User: What is the target, and where does the binder sit?

Target: MSQMVYVFTSTVIEPPAVVFMGANDDENDRLIEFGSSKYIWFHMSGVSSAHVYLSLPNGMDIDTIPQALLDDCCQLVKANSKKGNKMTDASIVYTPWSNLSKTERMAVGEVGFHDENAVKMRKVARRINEVVNRLEKTKMKQIVDYRSVKKQLRNKRDGREQRNG

Starting binder: METEEFILNYSLGSHLPLYTKTPEMELEVDGVDMTLERLKDGRLRLRVSKSASPEAREAARKRLEQFLAFVEQQQ

Predicted starting complex, target first:
Amino acid sequence: MSQMVYVFTSTVIEPPAVVFMGANDDENDRLIEFGSSKYIWFHMSGVSSAHVYLSLPNGMDIDTIPQALLDDCCQLVKANSKKGNKMTDASIVYTPWSNLSKTERMAVGEVGFHDENAVKMRKVARRINEVVNRLEKTKMKQIVDYRSVKKQLRNKRDGREQRNG
Amino acid sequence: METEEFILNYSLGSHLPLYTKTPEMELEVDGVDMTLERLKDGRLRLRVSKSASPEAREAARKRLEQFLAFVEQQQ
């Protein structure tokens, strides 16, 4: 099963940060299933939006993300929300990918949290076109084969990590 | 289905978060279709569709290589 992911780079840090965005609700569900402990998930609070993931550079954690990089991620989420794009004082929530909880009872696109206290919030007063346009100019499209990703995860679990050191 | 080929020497390891061990990856950069393949020796084979002009192909390849360099630097 192949799905499209948008890939952006944020030049507000050096080296630039890599940011991913799911193209639709099916891709969003796949990213929840096949994500990484390095991802920080961003989403509008209480309003439908794209799922945006920051791939944390080595040495950075959720508490040390520079404010300009948080702003880039929040602007991208807001710009990719039909209702949220025009809201003033929008709330964006963000949390580690590992904190996302997807249970069998949940609908496509629905997500919960293992620990509500690990969810952070950032307010965004308005859309900043200069930020959104800068990010859009970096956009690349990537075709994802989740069967290949799933196979890679099984190989790590079956002890291949011990041989590779 | 004609492509322009390049052999690239970027060390990605596991730094493309979703697809580091996918043998072949399809991409679109600035409207230019590309395929990136990991070779057995660790190098990358880039195929760029000749449906784009020579100038568009070169610009898109440079953007992709800049991105690959960013990924390599984050190791």
């Amino acid at each position: 099963m192949s799905q499209m992911v948008y890939v952006f780079t944020s030049t507000v840090i050096e080296p630039p940060a890599v940011v991913f965005m799911g193209a639709n609700d099916d891709e969003n569900d796949r990213l929840i299933e096949f994500g990484s402990s390095k991802y920080i998930w961003f989403h509008m609070s209480g309003v439908s939006s794209a799922h945006v993931y920051l791939s944390l550079p080595n040495g950075m954690d959720i508490d040390t993300i520079p404010q300009a990089l948080l702003d880039d991620c929040c602007q991208l989420v807001k710009a990719n929300s039909k209702k949220g794009n025009k809201m003033t004082d929008a709330s964006i929530v963000y949390t580690p990918w590992s904190n996302l909880s997807k249970t069998e009872r949940m609908a496509v696109g629905e997500v919960g949290f293992h620990d509500e206290n690990a969810v952070k919030m950032r307010k965004v007063a308005r859309r900043i076109n200069e930020v959104v346009n800068r990010l859009e100019k970096t956009k690349m499209k990537q075709i994802v084969d989740y069967r290949s990703v799933k196979k890679q995860l099984r190989n790590k679990r079956d002890g291949r990590e011990q041989r590779n050191g | 289905m004609e492509t322009e080929e390049f052999i690239l020497n970027y060390s990605l390891g596991s730094h493309l978060p979703l697809y580091t061990k996918t043998p072949e990856m399809e991409l679109e950069v600035d409207g230019v279709d590309m395929t990136l393949e990991r070779l057995k020796d660790g190098r990358l084979r880039l195929r760029v569709s000749k449906s784009a002009s020579p100038e568009a192909r070169e610009a898109a390849r440079k953007r992709l290589e800049q991105f690959l360099a960013f990924v390599e630097q984050q190791q």

Model: The target is coiled-coil domain-containing protein 25. The 75-residue minibinder pairs its second strand with the target strand carrying Lys141 and Ile143. A binder helix covers target Val7, Val18 and Met140, and a binder loop reaches target Phe20 and Tyr39. All structures and effects here are computed predictions, plausible but unmeasured.

User: Does L27Q/E28K sacrifice binding strength?

Model: Yes, predicted strength falls sharply. In the starting strand, Leu27 rests against target Gln142 and Glu28 forms a salt bridge with target Lys141. The mutant cannot be placed reliably. Repulsion between lysines may contribute, but neither substitution is isolated.

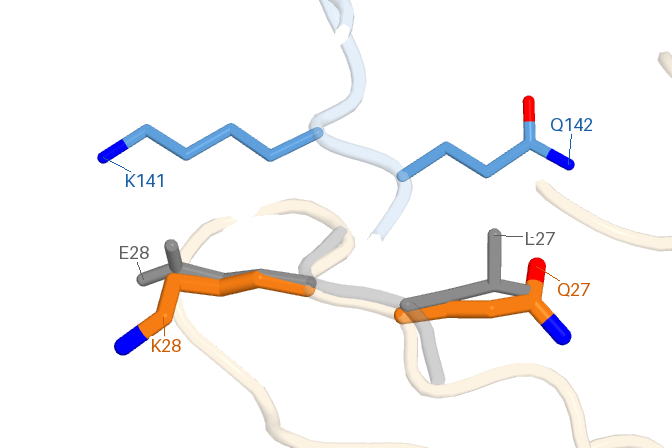
L27Q/E28K near target Lys141 and Gln142, overlaid on the earlier pose, with old side chains gray, new ones orange and target residues blue. In every panel, a dashed line is a polar contact in that particular model; some don't hold up in repeat predictions, and the text doesn't count them.

User: Say what E28H does to the interaction.

Model: It is predicted to loosen it. Histidine keeps the backbone hydrogen bond with target Lys141 but loses the salt bridge, and the binder shifts. The negative charge probably matters here.

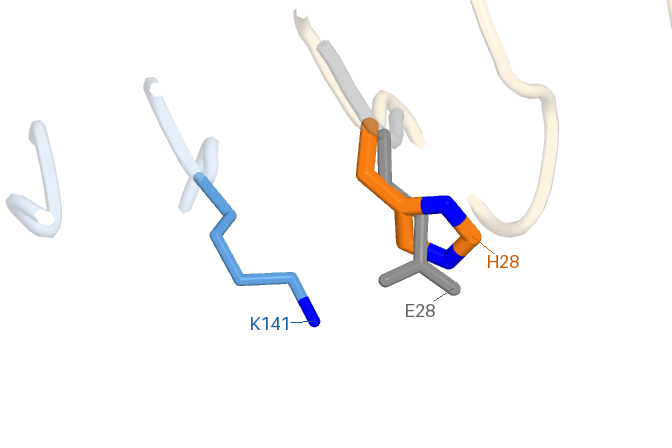
E28H beside target Lys141.

User: Tell me whether S14E binds better or worse than the baseline.

Model: Better, in the model. Binder loop residue Ser14 has no stable contact, whereas glutamate hydrogen-bonds to target Ser36 and, through its backbone, Tyr39. Nearby binder His15 and Pro17 gain contacts too, suggesting that the longer polar side chain anchors the loop. This mutant becomes the baseline.

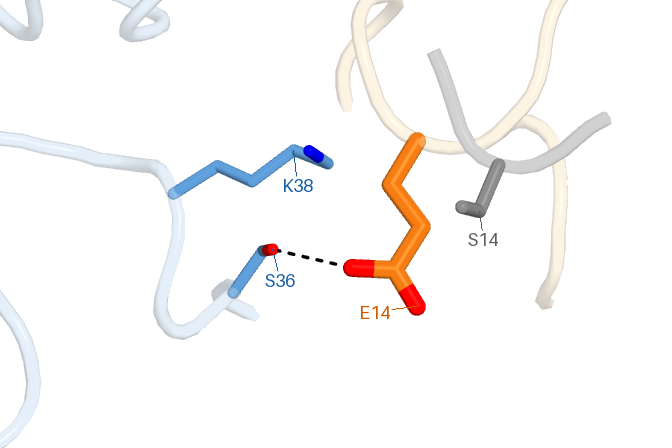
S14E near target Ser36 and Lys38, with the old binder overlaid on the new pose.

User: Good or bad for binding: L18F/E26K?

Model: Good, by prediction. In the loop, Phe18 keeps leucine's contacts with target Phe34, Val144 and Tyr146 and adds Leu31. Binder Lys26 preserves the backbone pairing with target Ile143. The ring plausibly fills the hydrophobic patch better, though either substitution could contribute. Both join the baseline.

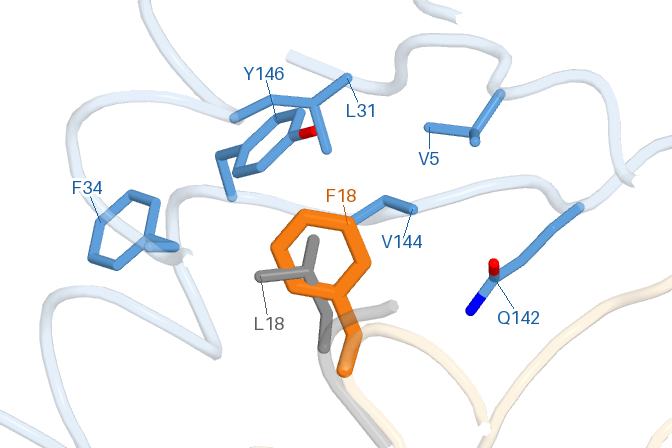
L18F among target Leu31, Phe34, Val144 and Tyr146.

User: Any binding penalty from E14I/V29Q?

Model: Yes, a large predicted penalty. Isoleucine cannot supply glutamate's hydrogen bond to target Ser36, and binder Gln29 puts a polar group where valine meets target Met140. Either could be costly.

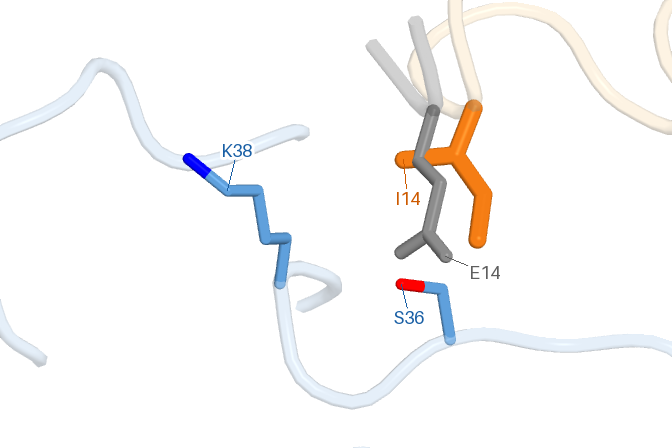
E14I near target Ser36 and Lys38.

User: Does L27F/Q74R give up any strength?

Model: No, modelled strength is preserved. Binder Phe27 meets target Gln142 as leucine does. On the helix, Arg74 adds a hydrogen bond to target Pro15's backbone but loses one with Asn58, perhaps an even trade. The baseline stays.

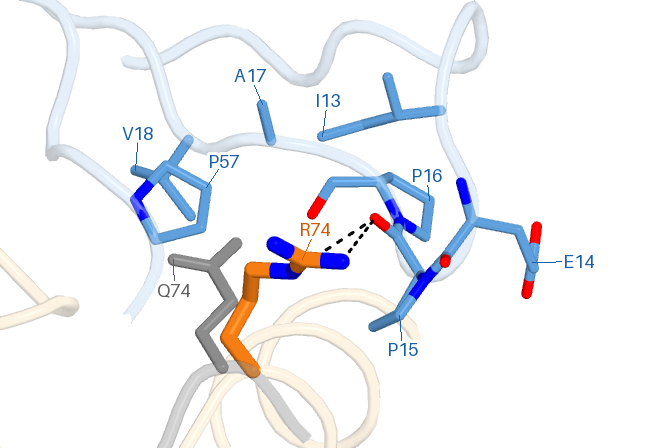
Q74R near target Pro15, Pro16 and Pro57.

User: What does E14P/K21E do to the interaction?

Model: Nothing notable; it is expected to hold. Binder Pro14 loses the bonds to target Ser36 and Tyr39, while loop position 21 exchanges contact with target Phe34 and Val149 for a backbone hydrogen bond to Gln152. The binder shifts, bringing its Tyr19 against target Val5 and Phe20, which may compensate. Neither substitution is kept.

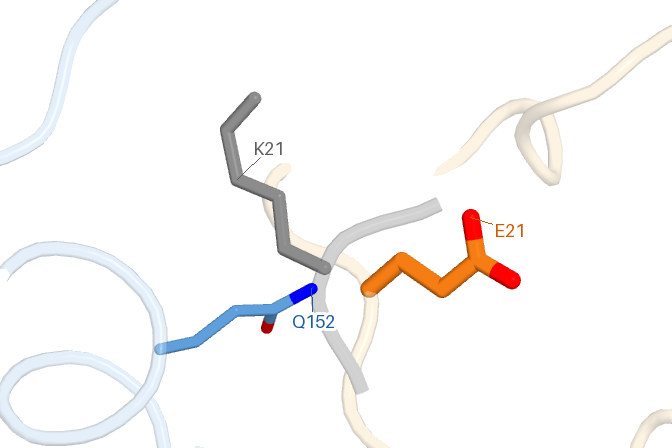
K21E near target Gln152, with the old binder overlaid on the new pose.

User: Is binding better or worse with P17I/T22N?

Model: Far worse, as modelled. Binder Ile17 retains proline's contacts with target Phe20 and Gln142, and loop position 22 only grazes the target either way. However, binder Glu14 loses both hydrogen bonds, so proline's rigidity may help shape the loop.

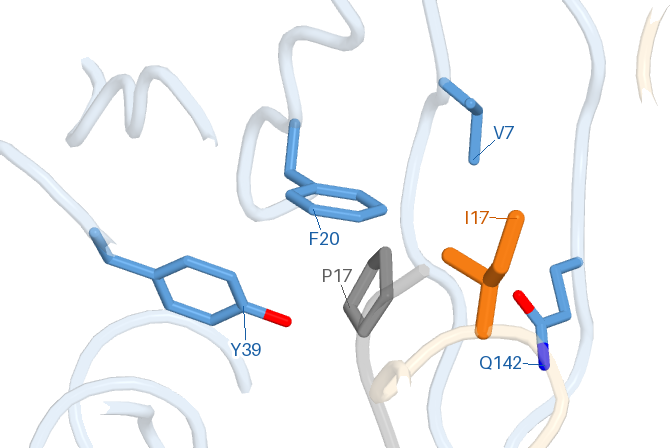
P17I among target Val7, Phe20, Tyr39 and Gln142.

User: Is F18V/T22L good or bad for binding?

Model: Bad, the model predicts. Of phenylalanine's four target partners, the small valine reaches only Val144, and binder Glu14 again loses its bonds. Binder Leu22 settles against target Ser148 and Val149, apparently without making up the difference.

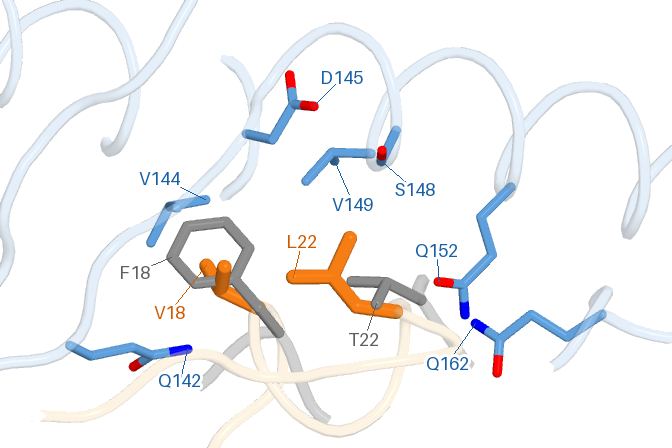
F18V/T22L near target Val144, Ser148 and Val149.

User: Does L27M/Q74G carry a penalty?

Model: None is predicted, and no bonus either. Binder Met27 touches target Met140 as well as Gln142. Glycine gives up glutamine's contacts with target Pro16 and Pro57 but keeps the backbone bond with Asn58, which needs no side chain. The baseline is unchanged.

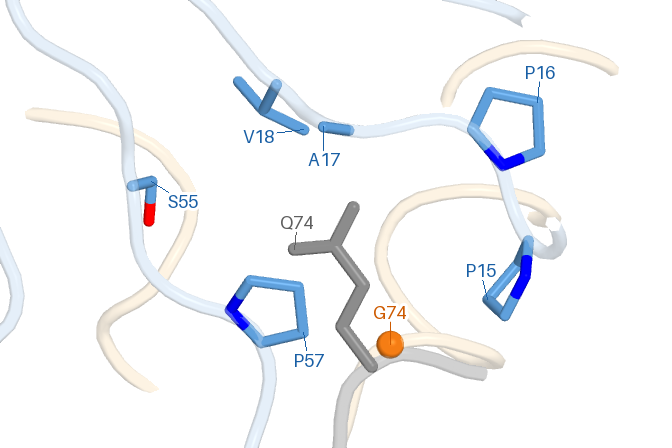
Q74G near target Pro16 and Pro57.

User: Does L27F/F70N sacrifice strength?

Model: No, predicted strength improves. Binder position 27 still lies against target Gln142, and helix position 70 against target Pro16. Binder Thr22 gains contact with target Val144, while the helix loses some contacts. These changes don't clearly explain the gain, and L27F is neutral alongside Q74R, so neither substitution earns sole credit. Both enter the baseline.

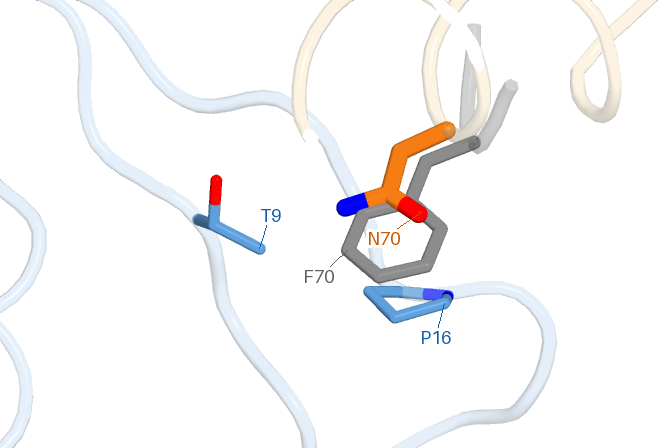
F70N near target Thr9 and Pro16.

User: Say how Q73A/Q74N affects the interaction.

Model: It holds, according to the model. Binder Ala73 still touches target Pro15, and Asn74, a shorter amide, reproduces glutamine's contacts with target Pro16, Pro57 and Asn58. The baseline stays.

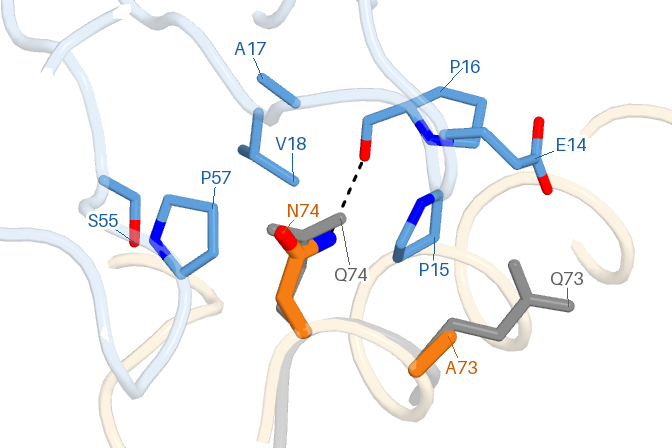
Q73A/Q74N near target Pro15, Pro16 and Pro57.

User: Tell me whether P17H binds better or worse than the baseline.

Model: Worse, by prediction. Histidine loses proline's packing against target Phe20 and its backbone bond to Gln142, and binder Glu14 and His15 shed contacts too. This lone substitution supports the idea that proline organizes the loop.

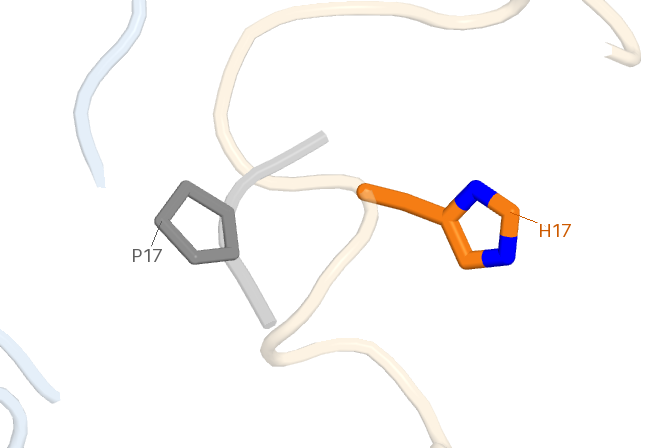
P17H, with the old binder overlaid on the new pose.

User: Good or bad: L16H/F18L?

Model: Very bad for predicted binding. Binder loop position 16 makes little contact before or after. The binder shifts, its Leu18 leaves phenylalanine's patch for target Val5, Phe20 and Gln142, and its Glu14 loses its bonds. Leucine occupies the original patch in an earlier baseline, so His16 may share the blame.

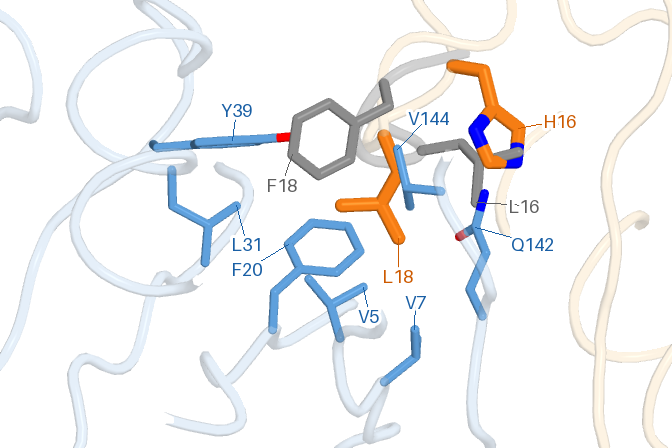
L16H/F18L near target Val5, Phe20, Leu31 and Gln142.

User: Any penalty from V29A?

Model: None is computed, nor any bonus. Alanine still reaches target Met140 from the strand, so a small nonpolar group seems sufficient, although binder Phe18 loses touch with target Tyr146. The baseline keeps valine.

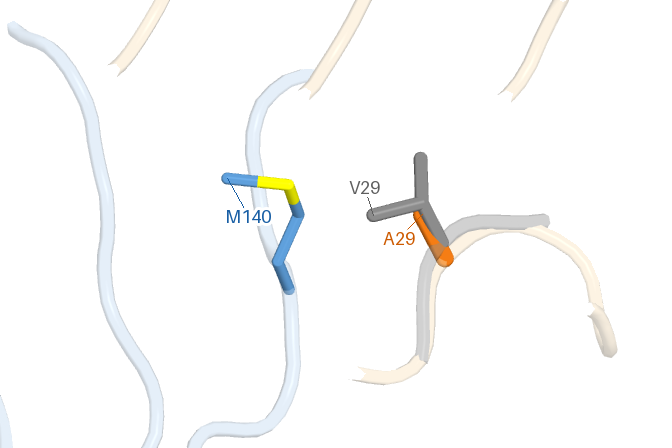
V29A beside target Met140.

User: Does M25N/V29Y cost binding strength?

Model: Yes, predicted strength drops. On the strand, Asn25 loses methionine's contact with target Gln142. Binder Tyr29 keeps target Met140 and adds Lys137, Thr138 and Lys139, yet the binder loop loses packing. The shorter residue at 25 or the bulk at 29 could be responsible, and neither is kept.

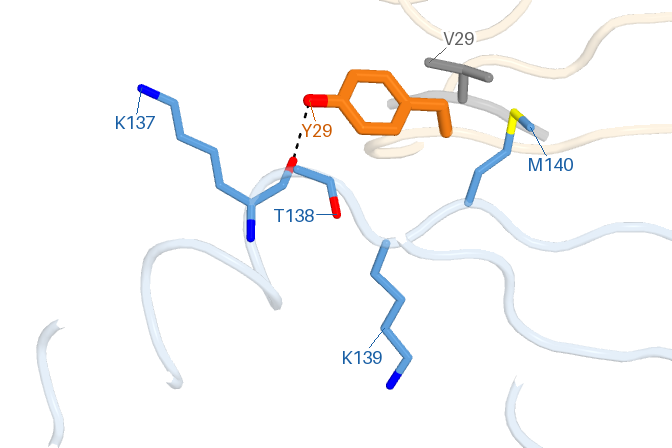
V29Y near target Lys137, Thr138, Lys139 and Met140.

User: Which design is best overall, and what does this target want?

Model: The best carries S14E/L18F/E26K/L27F/F70N and is predicted to bind far better than the start, with a confidently modelled interface.

Its sequence: METEEFILNYSLGEHLPFYTKTPEMKFEVDGVDMTLERLKDGRLRLRVSKSASPEAREAARKRLEQFLANVEQQQ

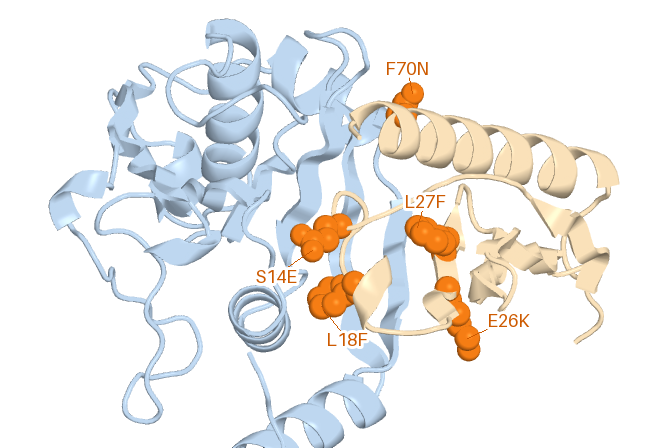
The final complex, with the target pale blue, the binder pale orange and substituted side chains as orange spheres.

The predictions favor a binder strand paired through positions 26 and 28 with target Ile143 and Lys141, with glutamate at 28 for the salt bridge. Methionine at 25 and leucine, methionine or phenylalanine at 27 suit target Gln142, while a small nonpolar residue at 29 suits target Met140.

In the binder loop, they favor glutamate at 14 to bond with target Ser36, proline at 17 against target Phe20, and phenylalanine at 18 in the patch of target Leu31, Phe34, Val144 and Tyr146. On the helix, Phe67, which is never varied, covers target Val7, Val18 and Met140. Binder position 70 need not be aromatic, and 73 and 74 are tolerant.

The predictions argue against removing the acid at binder position 28 or replacing Pro17. Less certainly, because the evidence comes from paired substitutions, they also disfavor a smaller side chain at 18 and a polar or bulky one at 29.